Student: The target is the 2,3-diphosphoglycerate-dependent phosphoglycerate mutase from Planctomycetota.

Target sequence: MAKLILVASGETDWRAQERFAGDVDLALNETGRRQALTAAQAIAPLMPQVIRCGPEQATHQSAALIAHELALKFRAAPELREVDLGVWEGLTLDEFNKRFNRVAKQWRQDASSVEPPDGESIPAAEARLLAGLRKVLKRHKSETITLVLGPMALSILRCRLVEGNYDNFWEHFEAAPSHYVMDPAPAL

Starting nanobody: QVQLVESGGGLVRPGGSLRLSCAASGSSISRYRMGWYRQAPGKQRELVARITKGGYTDYADSVKGRFTISRDNAKNAVYLQMNSLKPEDTAVYYCNADRPWTPGAEYWGQGTQVTVSS

The predicted pose of the binder on its target:
Amino acid sequence: MAKLILVASGETDWRAQERFAGDVDLALNETGRRQALTAAQAIAPLMPQVIRCGPEQATHQSAALIAHELALKFRAAPELREVDLGVWEGLTLDEFNKRFNRVAKQWRQDASSVEPPDGESIPAAEARLLAGLRKVLKRHKSETITLVLGPMALSILRCRLVEGNYDNFWEHFEAAPSHYVMDPAPAL
Amino acid sequence: QVQLVESGGGLVRPGGSLRLSCAASGSSISRYRMGWYRQAPGKQRELVARITKGGYTDYADSVKGRFTISRDNAKNAVYLQMNSLKPEDTAVYYCNADRPWTPGAEYWGQGTQVTVSS
């Protein structure tokens, strides 16, 4: 049976500033590069065989660093991209709370309840991420698979695959571990 | 559950300096935004300085250039270096830790008194 490892993409300057990044292309900062290398060392004992990632720059760079450390190839999958936050991309949490106080309160209480203008809702992103994961699991039925994902995408999959609800979405987003292991991989 | 304990307050003359410390326990501050707030008698509590998990800082206009917030995640501590102190800086100073999007993830210390007088 397959095993699944979920790995958080490394830090960018916007993430460090608490700005909403969404799927914007941003380079890893120095801390983000170290996080990717540390994650590779942490998952090496699990003997991963397959690496797939979201296509956005920070996630792609994270996967490249991990793959190099593990002497593996990797491939991006469009379905694994980070949540598109539309017109909210680039706002700090403070700017967002000040400008959109009622919406911010609503989103904080129920992550599934809000759709960013010109972006995607959490449930829409979930459906896309699950479609990508199904393709990966179908191709790799008995392998140890690593997915490198942006922080919101990772939070979605943890909420959906482990908990069945979004109650902890923001905690998973704000306090993500370097990786999360599912053994066996979920049945989809 | 984070417990926060402030220290370093006291009486100082105008133009002097103090360094406040906030020792955290119960959890690592590495996952929190940290801040210093102050409350003078008869006034509302106000933001003084804040530092993100990534080390980016924000200051109230009244303290820019005089105060510096810093964090040391290895020691689980946050600091406020206060230079060029003025009588209007007199207040109780509170350490704060929060994750602004996670319900229930906000914690406060009990405060330390800073008094600036001639």
């Amino acid at each position: 049976m397959a095993k699944l490892i979920l790995v958080a993409s490394g830090e960018t300057d916007w993430r460090a500033q608490e700005r909403f990044a969404g799927d914007v292309d941003l380079a890893l900062n120095e801390t983000g590069r170290r996080q990717a290398l540390t994650a590779a060392q942490a998952i090496a004992p699990l003997m991963p065989q397959v690496i797939r990632c979201g296509p956005e720059q920070a996630t792609h760079q994270s996967a490249a660093l991990i793959a190099h450390e593990l002497a593996l190839k990797f491939r991006a999958a469009p379905e694994l991209r980070e949540v598109d936050l539309g017109v909210w991309e680039g706002l700090t949490l403070d700017e967002f709370n000040k400008r959109f106080n009622r919406v911010a309160k609503q989103w904080r209480q129920d992550a599934s309840s809000v759709e960013p203008p010109d972006g995607e809702s959490i449930p829409a992103a979930e459906a896309r991420l699950l479609a990508g994961l199904r393709k990966v699991l179908k191709r790799h039925k008995s392998e140890t698979i690593t997915l490198v994902l942006g922080p919101m995408a990772l939070s979605i999959l943890r909420c959906r695959l482990v908990e069945g609800n979004y109650d902890n979405f923001w905690e998973h987003f704000e306090a993500a571990p370097s990786h999360y292991v599912m053994d066996p991989a979920p049945a989809l | 559950q984070v417990q926060l304990v402030e220290s370093g307050g006291g009486l100082v003359r105008p133009g002097g300096s103090l360094r406040l410390s906030c020792a955290a326990s119960g959890s690592s501050i590495s996952r929190y935004r940290m801040g210093w707030y102050r409350q003078a008698p008869g006034k509302q509590r106000e933001l003084v300085a804040r530092i993100t998990k990534g080390g980016y800082t924000d200051y109230a206009d009244s303290v820019k250039g005089r105060f510096t917030i810093s964090r040391d995640n290895a020691k689980n501590a946050v600091y406020l270096q206060m230079n060029s102190l003025k009588p209007e800086d007199t207040a109780v100073y509170y350490c704060n830790a929060d994750r602004p999007w996670t319900p229930g993830a906000e914690y406060w210390g009990q405060g330390t008194q800073v008094t600036v007088s001639s």

Tutor: All structures and changes in binding here come from computation, not measurement.

Student: Numbering each chain sequentially, what does G54R do in the nanobody's CDR2?

Tutor: It gives a predicted loss, so the starting design remains the parent. Gly54 only grazes the target's Glu11 and Ala16. Arginine might seem a good partner for that glutamate, but the mutant cannot be placed reliably, so no new contacts explain the result.

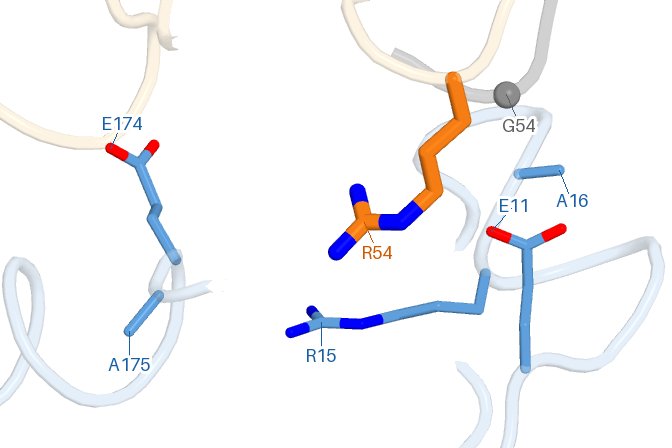
G54R, with the old residue in gray, the new one in orange and target residues, including Glu11 and Ala16, in blue. Throughout, dashed lines are the polar contacts of just the one model drawn; the discussion ignores those that don't recur across predictions.

Student: What about P103I, in CDR3?

Tutor: The modelled interface improves, and this mutant becomes the parent. Pro103 hardly reaches the target's Arg108, whereas isoleucine rests against both Arg108 and Gln109 on a helix. It may help by covering the carbon stretches of those side chains, or removing proline may relax the loop.

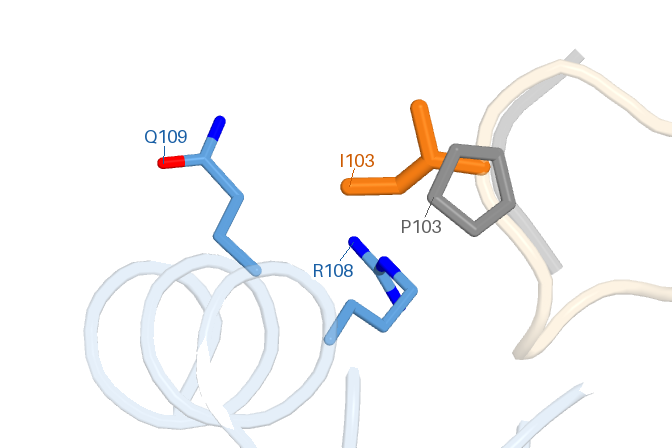
P103I beside the target's Arg108 and Gln109.

Student: How does Y56V/P100L fare?

Tutor: Computed binding goes down sharply, and the pair is dropped. In the parent, Tyr56 of CDR2 lies against the target's Gln17, and Pro100 of CDR3 against its Leu93. The mutant has no trustworthy pose. Valine removes an aromatic face and leucine removes a backbone constraint, so either could be responsible.

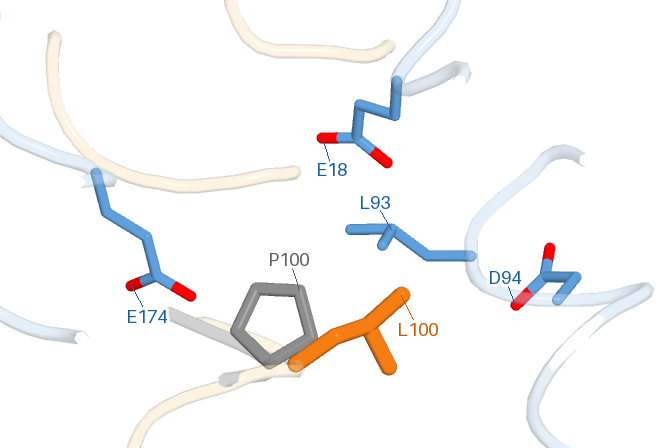
P100L with the target's Glu18, Leu93, Asp94 and Glu174.

Student: And T52G/Y56R, both in CDR2?

Tutor: The calculation strongly disfavors it, so the parent stays. The binder's Thr52 hydrogen-bonds to the backbone of target Ala16 and leans on target Glu18, and glycine has no side chain for either job. Arginine replaces the ring beside target Gln17 with a flexible, charged chain. The mutant's placement is uncertain, and the two effects cannot be separated.

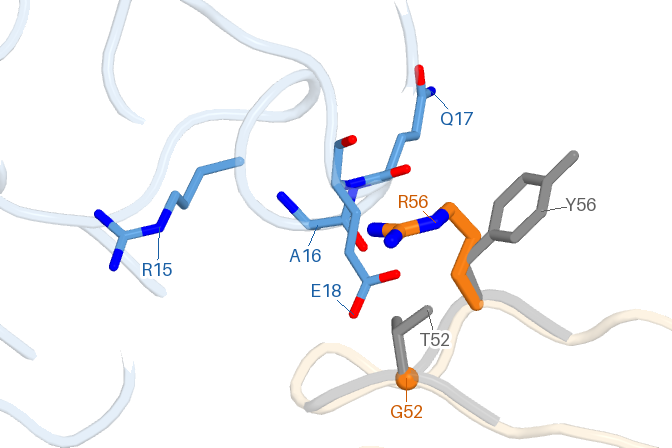
T52G/Y56R laid onto the parent's pose, near target residues Arg15 to Glu18.

Student: What happens with E106D, in CDR3?

Tutor: Computed binding is essentially unchanged, and the parent keeps Glu106. Neither acid makes a lasting contact with the target, which probably explains why shortening it matters little. Elsewhere, the binder's Tyr56 picks up target Ala16, while its Arg31 stops nestling against target Ala175.

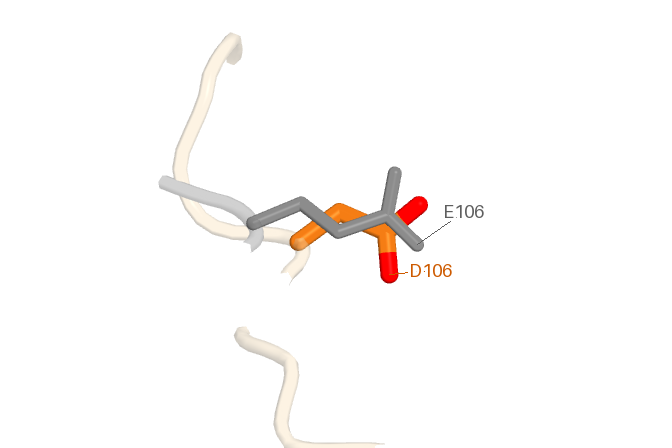
E106D, with no target residue close enough to be drawn.

Student: What does R31A/T57P do?

Tutor: It brings a predicted gain, and both substitutions join the parent. In CDR1, Ala31 still touches the target's Ala175, though it gives up arginine's hydrogen bond to that residue's backbone. Position 57 in CDR2 has no stable target contact before or after, but neighboring Tyr56 gains one with target Ala16. Proline might steady CDR2, or alanine might spare the cost of ordering a long side chain; neither can be credited alone.

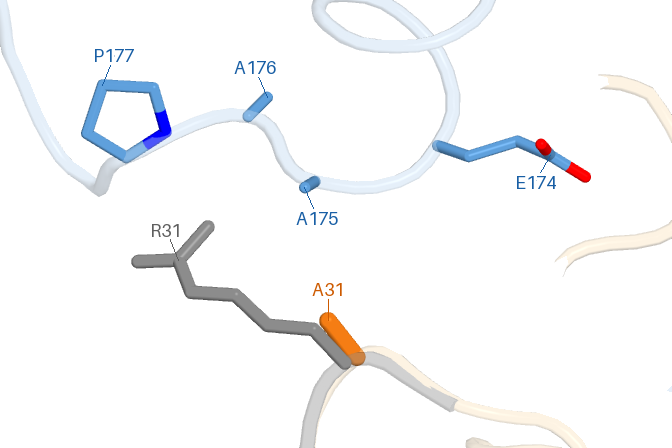
R31A alongside target residues Glu174 to Pro177.

Student: What is the result of G54V?

Tutor: A large predicted loss, so glycine stays. Valine sits against the target's Glu11 and Ala16, which glycine merely brushes, so more contact need not be better. Perhaps a side chain branched so near the backbone crowds the loop or hinders a shape that glycine adopts easily.

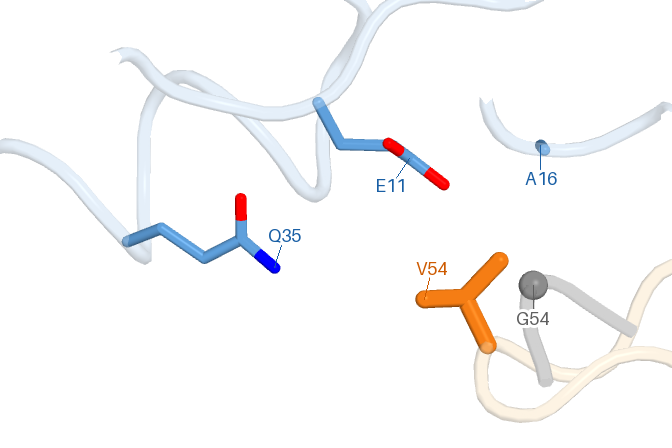
G54V with the target's Glu11, Ala16 and Gln35.

Student: And G54D?

Tutor: This mutant is less likely to bind, by the model, and is set aside. Aspartate also meets the target's Glu11 and Ala16, but puts a negative charge near the glutamate. Elsewhere, the binder's Lys53 and Thr102 lose hydrogen bonds to the backbones of target Glu174 and Trp170, respectively, and its Trp101 leaves target Ala104. Repulsion may contribute, but cannot be this position's whole story, since neutral valine fares worse.

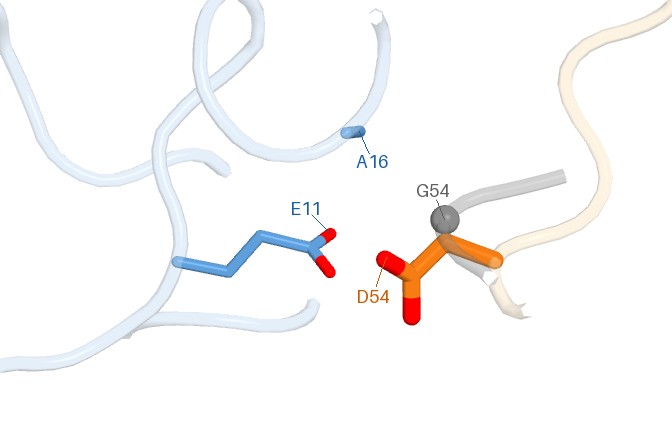
G54D next to the target's Glu11 and Ala16.

Student: How does Y56A/W101Y turn out?

Tutor: The modelled interface deteriorates badly, and the parent stands. Trp101 of CDR3 lies among the target's Phe20, Leu93, Phe96, Ala104, Trp107, Arg108, Trp170 and Glu174. Tyrosine picks up target Phe173 but loses Phe96, Ala104, Trp107 and Arg108, suggesting that it underfills this largely hydrophobic pocket. The binder's Thr102 also loses its bonds to the target backbone, and its Ala31 leaves target Ala175. However, Ala56 keeps target Gln17 while losing Ala16, so the blame may be shared.

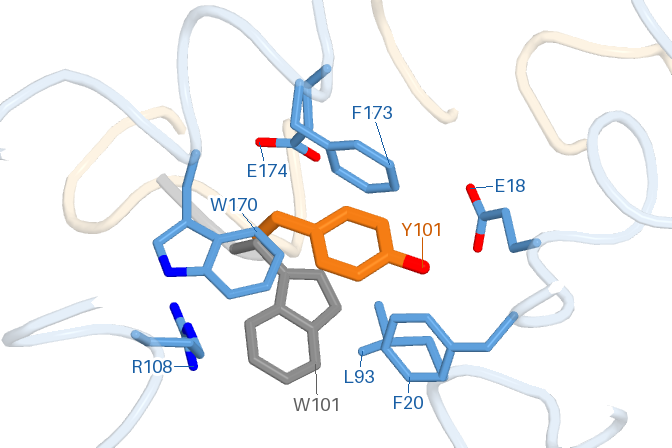
W101Y among target residues including Phe20, Leu93, Arg108 and Trp170.

Student: What about G54I?

Tutor: It is heavily disfavored by the calculation and is not kept. Where glycine skims the target's Glu11 and Ala16, the isoleucine mutant yields no dependable arrangement to inspect. Isoleucine branches near the backbone as valine does, which fits the idea that this loop tolerates that shape especially poorly.

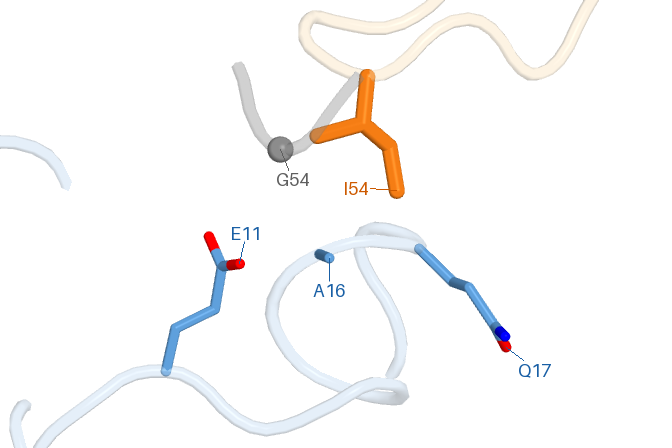
G54I with the target's Glu11, Ala16 and Gln17.

Student: What comes of K53E/T102F?

Tutor: Computed binding falls steeply, so neither is carried forward. In CDR2, Lys53 sits near the target's like-charged Arg15 and bonds to its Glu174 backbone, while Glu53 only grazes target Glu18. In CDR3, Thr102 hydrogen-bonds to the target's Glu174 and the backbones of its Trp170 and Glu171. Phenylalanine has no hydroxyl and simply rests on Trp170. The binder's Trp101 also trades target Phe96 and Ala104 for Phe173, and its Ala31 loses target Ala175. Losing threonine's network is a plausible cause, though the pair does not isolate it.

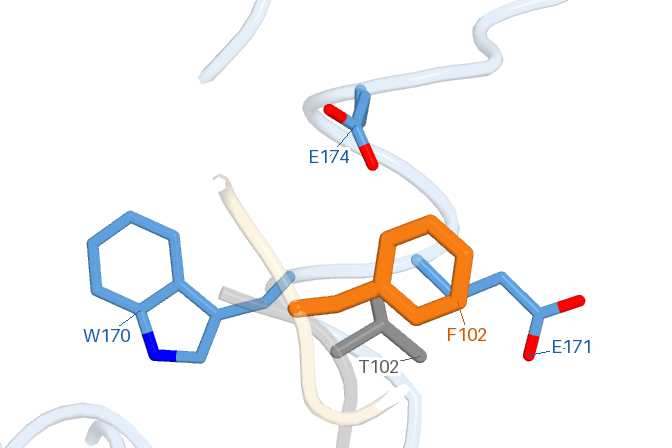
T102F beside the target's Trp170, Glu171 and Glu174.

Student: And K53S?

Tutor: Computed binding goes up, making this the parent. Serine gives up the bond to the target's Glu174 backbone and scarcely reaches its Glu18, but no longer puts a positive charge beside its Arg15. The binder's Asp58 also ceases to sit near target Asp94, while its Pro100 loses target Leu93. Relief of like-charge repulsion may outweigh the lost contacts. Glutamate removed the positive charge too, but came with T102F.

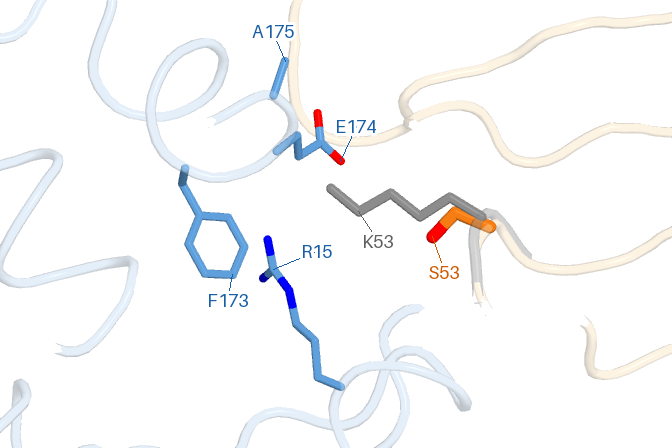
K53S near target residues including Arg15 and Glu174.

Student: How does R33K/Y56F fare?

Tutor: By the model it is much less likely to bind, and the parent is retained. Lys33 in CDR1 keeps arginine's salt bridges to the target's Glu18 and Asp94, and adds close contact with Glu18. Phe56 covers target Ala16 and Gln17 as tyrosine does. The contacts do not explain the loss, although arginine's broader hydrogen-bonding group or tyrosine's hydroxyl might matter.

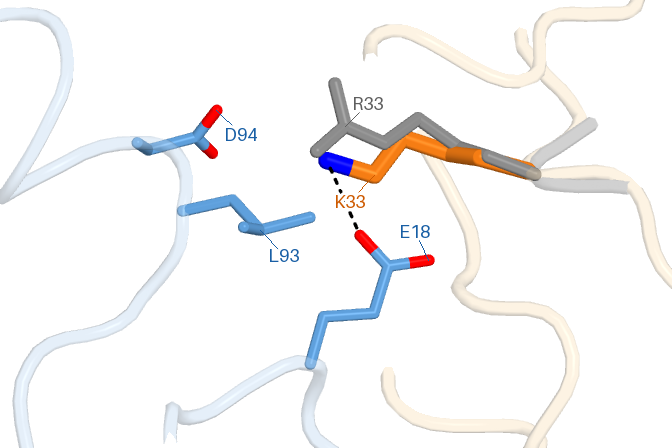
R33K with the target's Glu18, Leu93 and Asp94.

Student: What does P100G do?

Tutor: The result is a predicted loss, so proline stays. Both residues hydrogen-bond through their backbone to the target's Arg108, but other contacts shift. The binder's Trp101 swaps target Ala104 for Phe173, its Arg99 exchanges contact with target Ala175 for a bond to the Glu174 backbone, and its Arg33 settles against target Glu18. Proline's stiffness may hold CDR3 in a shape that flexible glycine maintains less well.

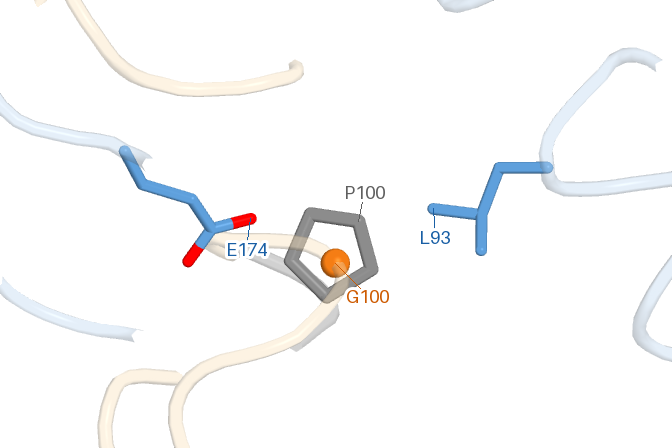
P100G near the target's Leu93 and Glu174.

Student: What about I103S?

Tutor: The modelled interface holds about level, and the parent keeps isoleucine. Serine just brushes the target's Arg108 and loses its Gln109. Nearby, the binder's Trp101 trades target Phe96 and Ala104 for Glu18 and Phe173, among other shifts. Since a small polar residue does about as well, the earlier gain from P103I may owe more to removing proline than to hydrophobic contact.

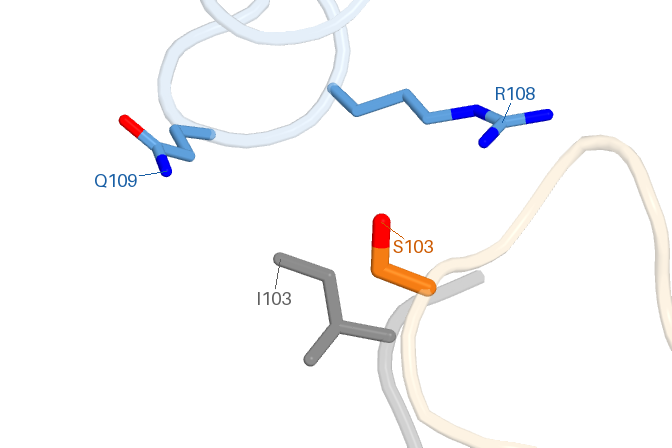
I103S beside the target's Arg108 and Gln109.

Student: And G54P/R99K?

Tutor: It produces a large predicted loss and is discarded. Pro54 presses against the target's Glu11 and Ala16, which glycine only skims. In CDR3, Arg99 lies along target Glu174 and Ala175, whereas lysine keeps only Glu174. A restricted backbone at position 54 would fit the earlier mutants, but R99K may contribute.

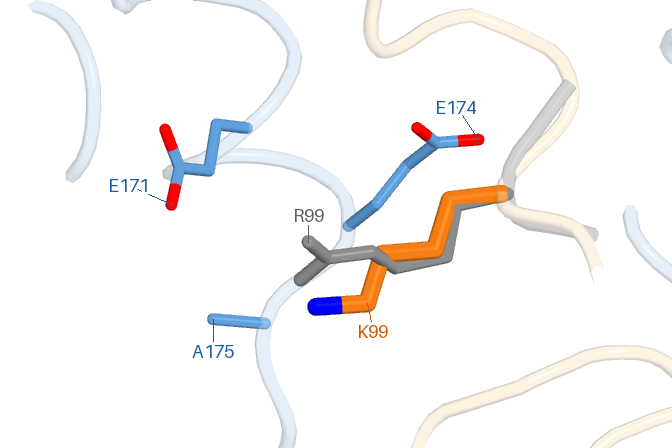
R99K with the target's Glu171, Glu174 and Ala175.

Student: Which design comes out best overall?

Tutor: The one carrying R31A/K53S/T57P/P103I. The calculation favors it strongly over the start, though confidence in its predicted interface is moderate.

Its sequence: QVQLVESGGGLVRPGGSLRLSCAASGSSISAYRMGWYRQAPGKQRELVARITSGGYPDYADSVKGRFTISRDNAKNAVYLQMNSLKPEDTAVYYCNADRPWTIGAEYWGQGTQVTVSS

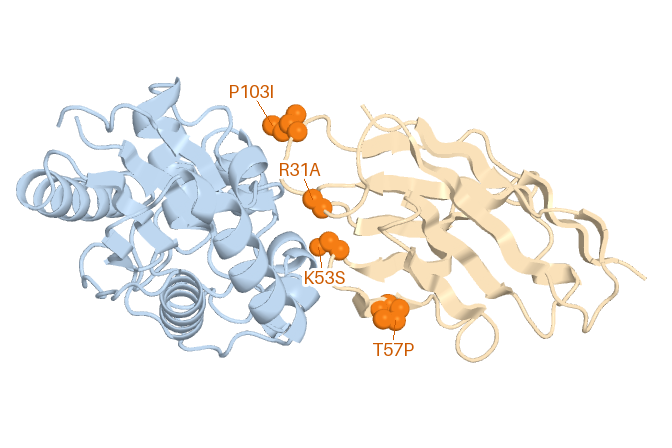
The final complex, with the target in pale blue, the binder in pale orange and side chains that differ from the start as orange spheres.

Student: So what does this target want from a binder?

Tutor: In CDR3, the predictions favor a large aromatic, Trp101, in the target's hydrophobic pocket, and a small hydroxyl-bearing residue, Thr102, bonding to the helix that holds target Trp170, Glu171 and Glu174. The binder's positive Arg33 pairs with target Glu18 and Asp94, and its Arg50 with Asp94. Its Thr52 and Tyr56 offer a hydroxyl and a ring to target Ala16 through Glu18, while its Arg99 lies along target Glu174 and Ala175. These preferences rest on modelled contacts and paired substitutions, so their individual weights are uncertain.

Single substitutions give clearer guidance. The predictions favor glycine at binder position 54, proline over glycine at 100, neutral serine over lysine at 53, and isoleucine or serine rather than proline at 103. They argue against adding a side chain at 54, especially valine or isoleucine, against placing like charges across the interface, and against assuming that a conservative swap is harmless.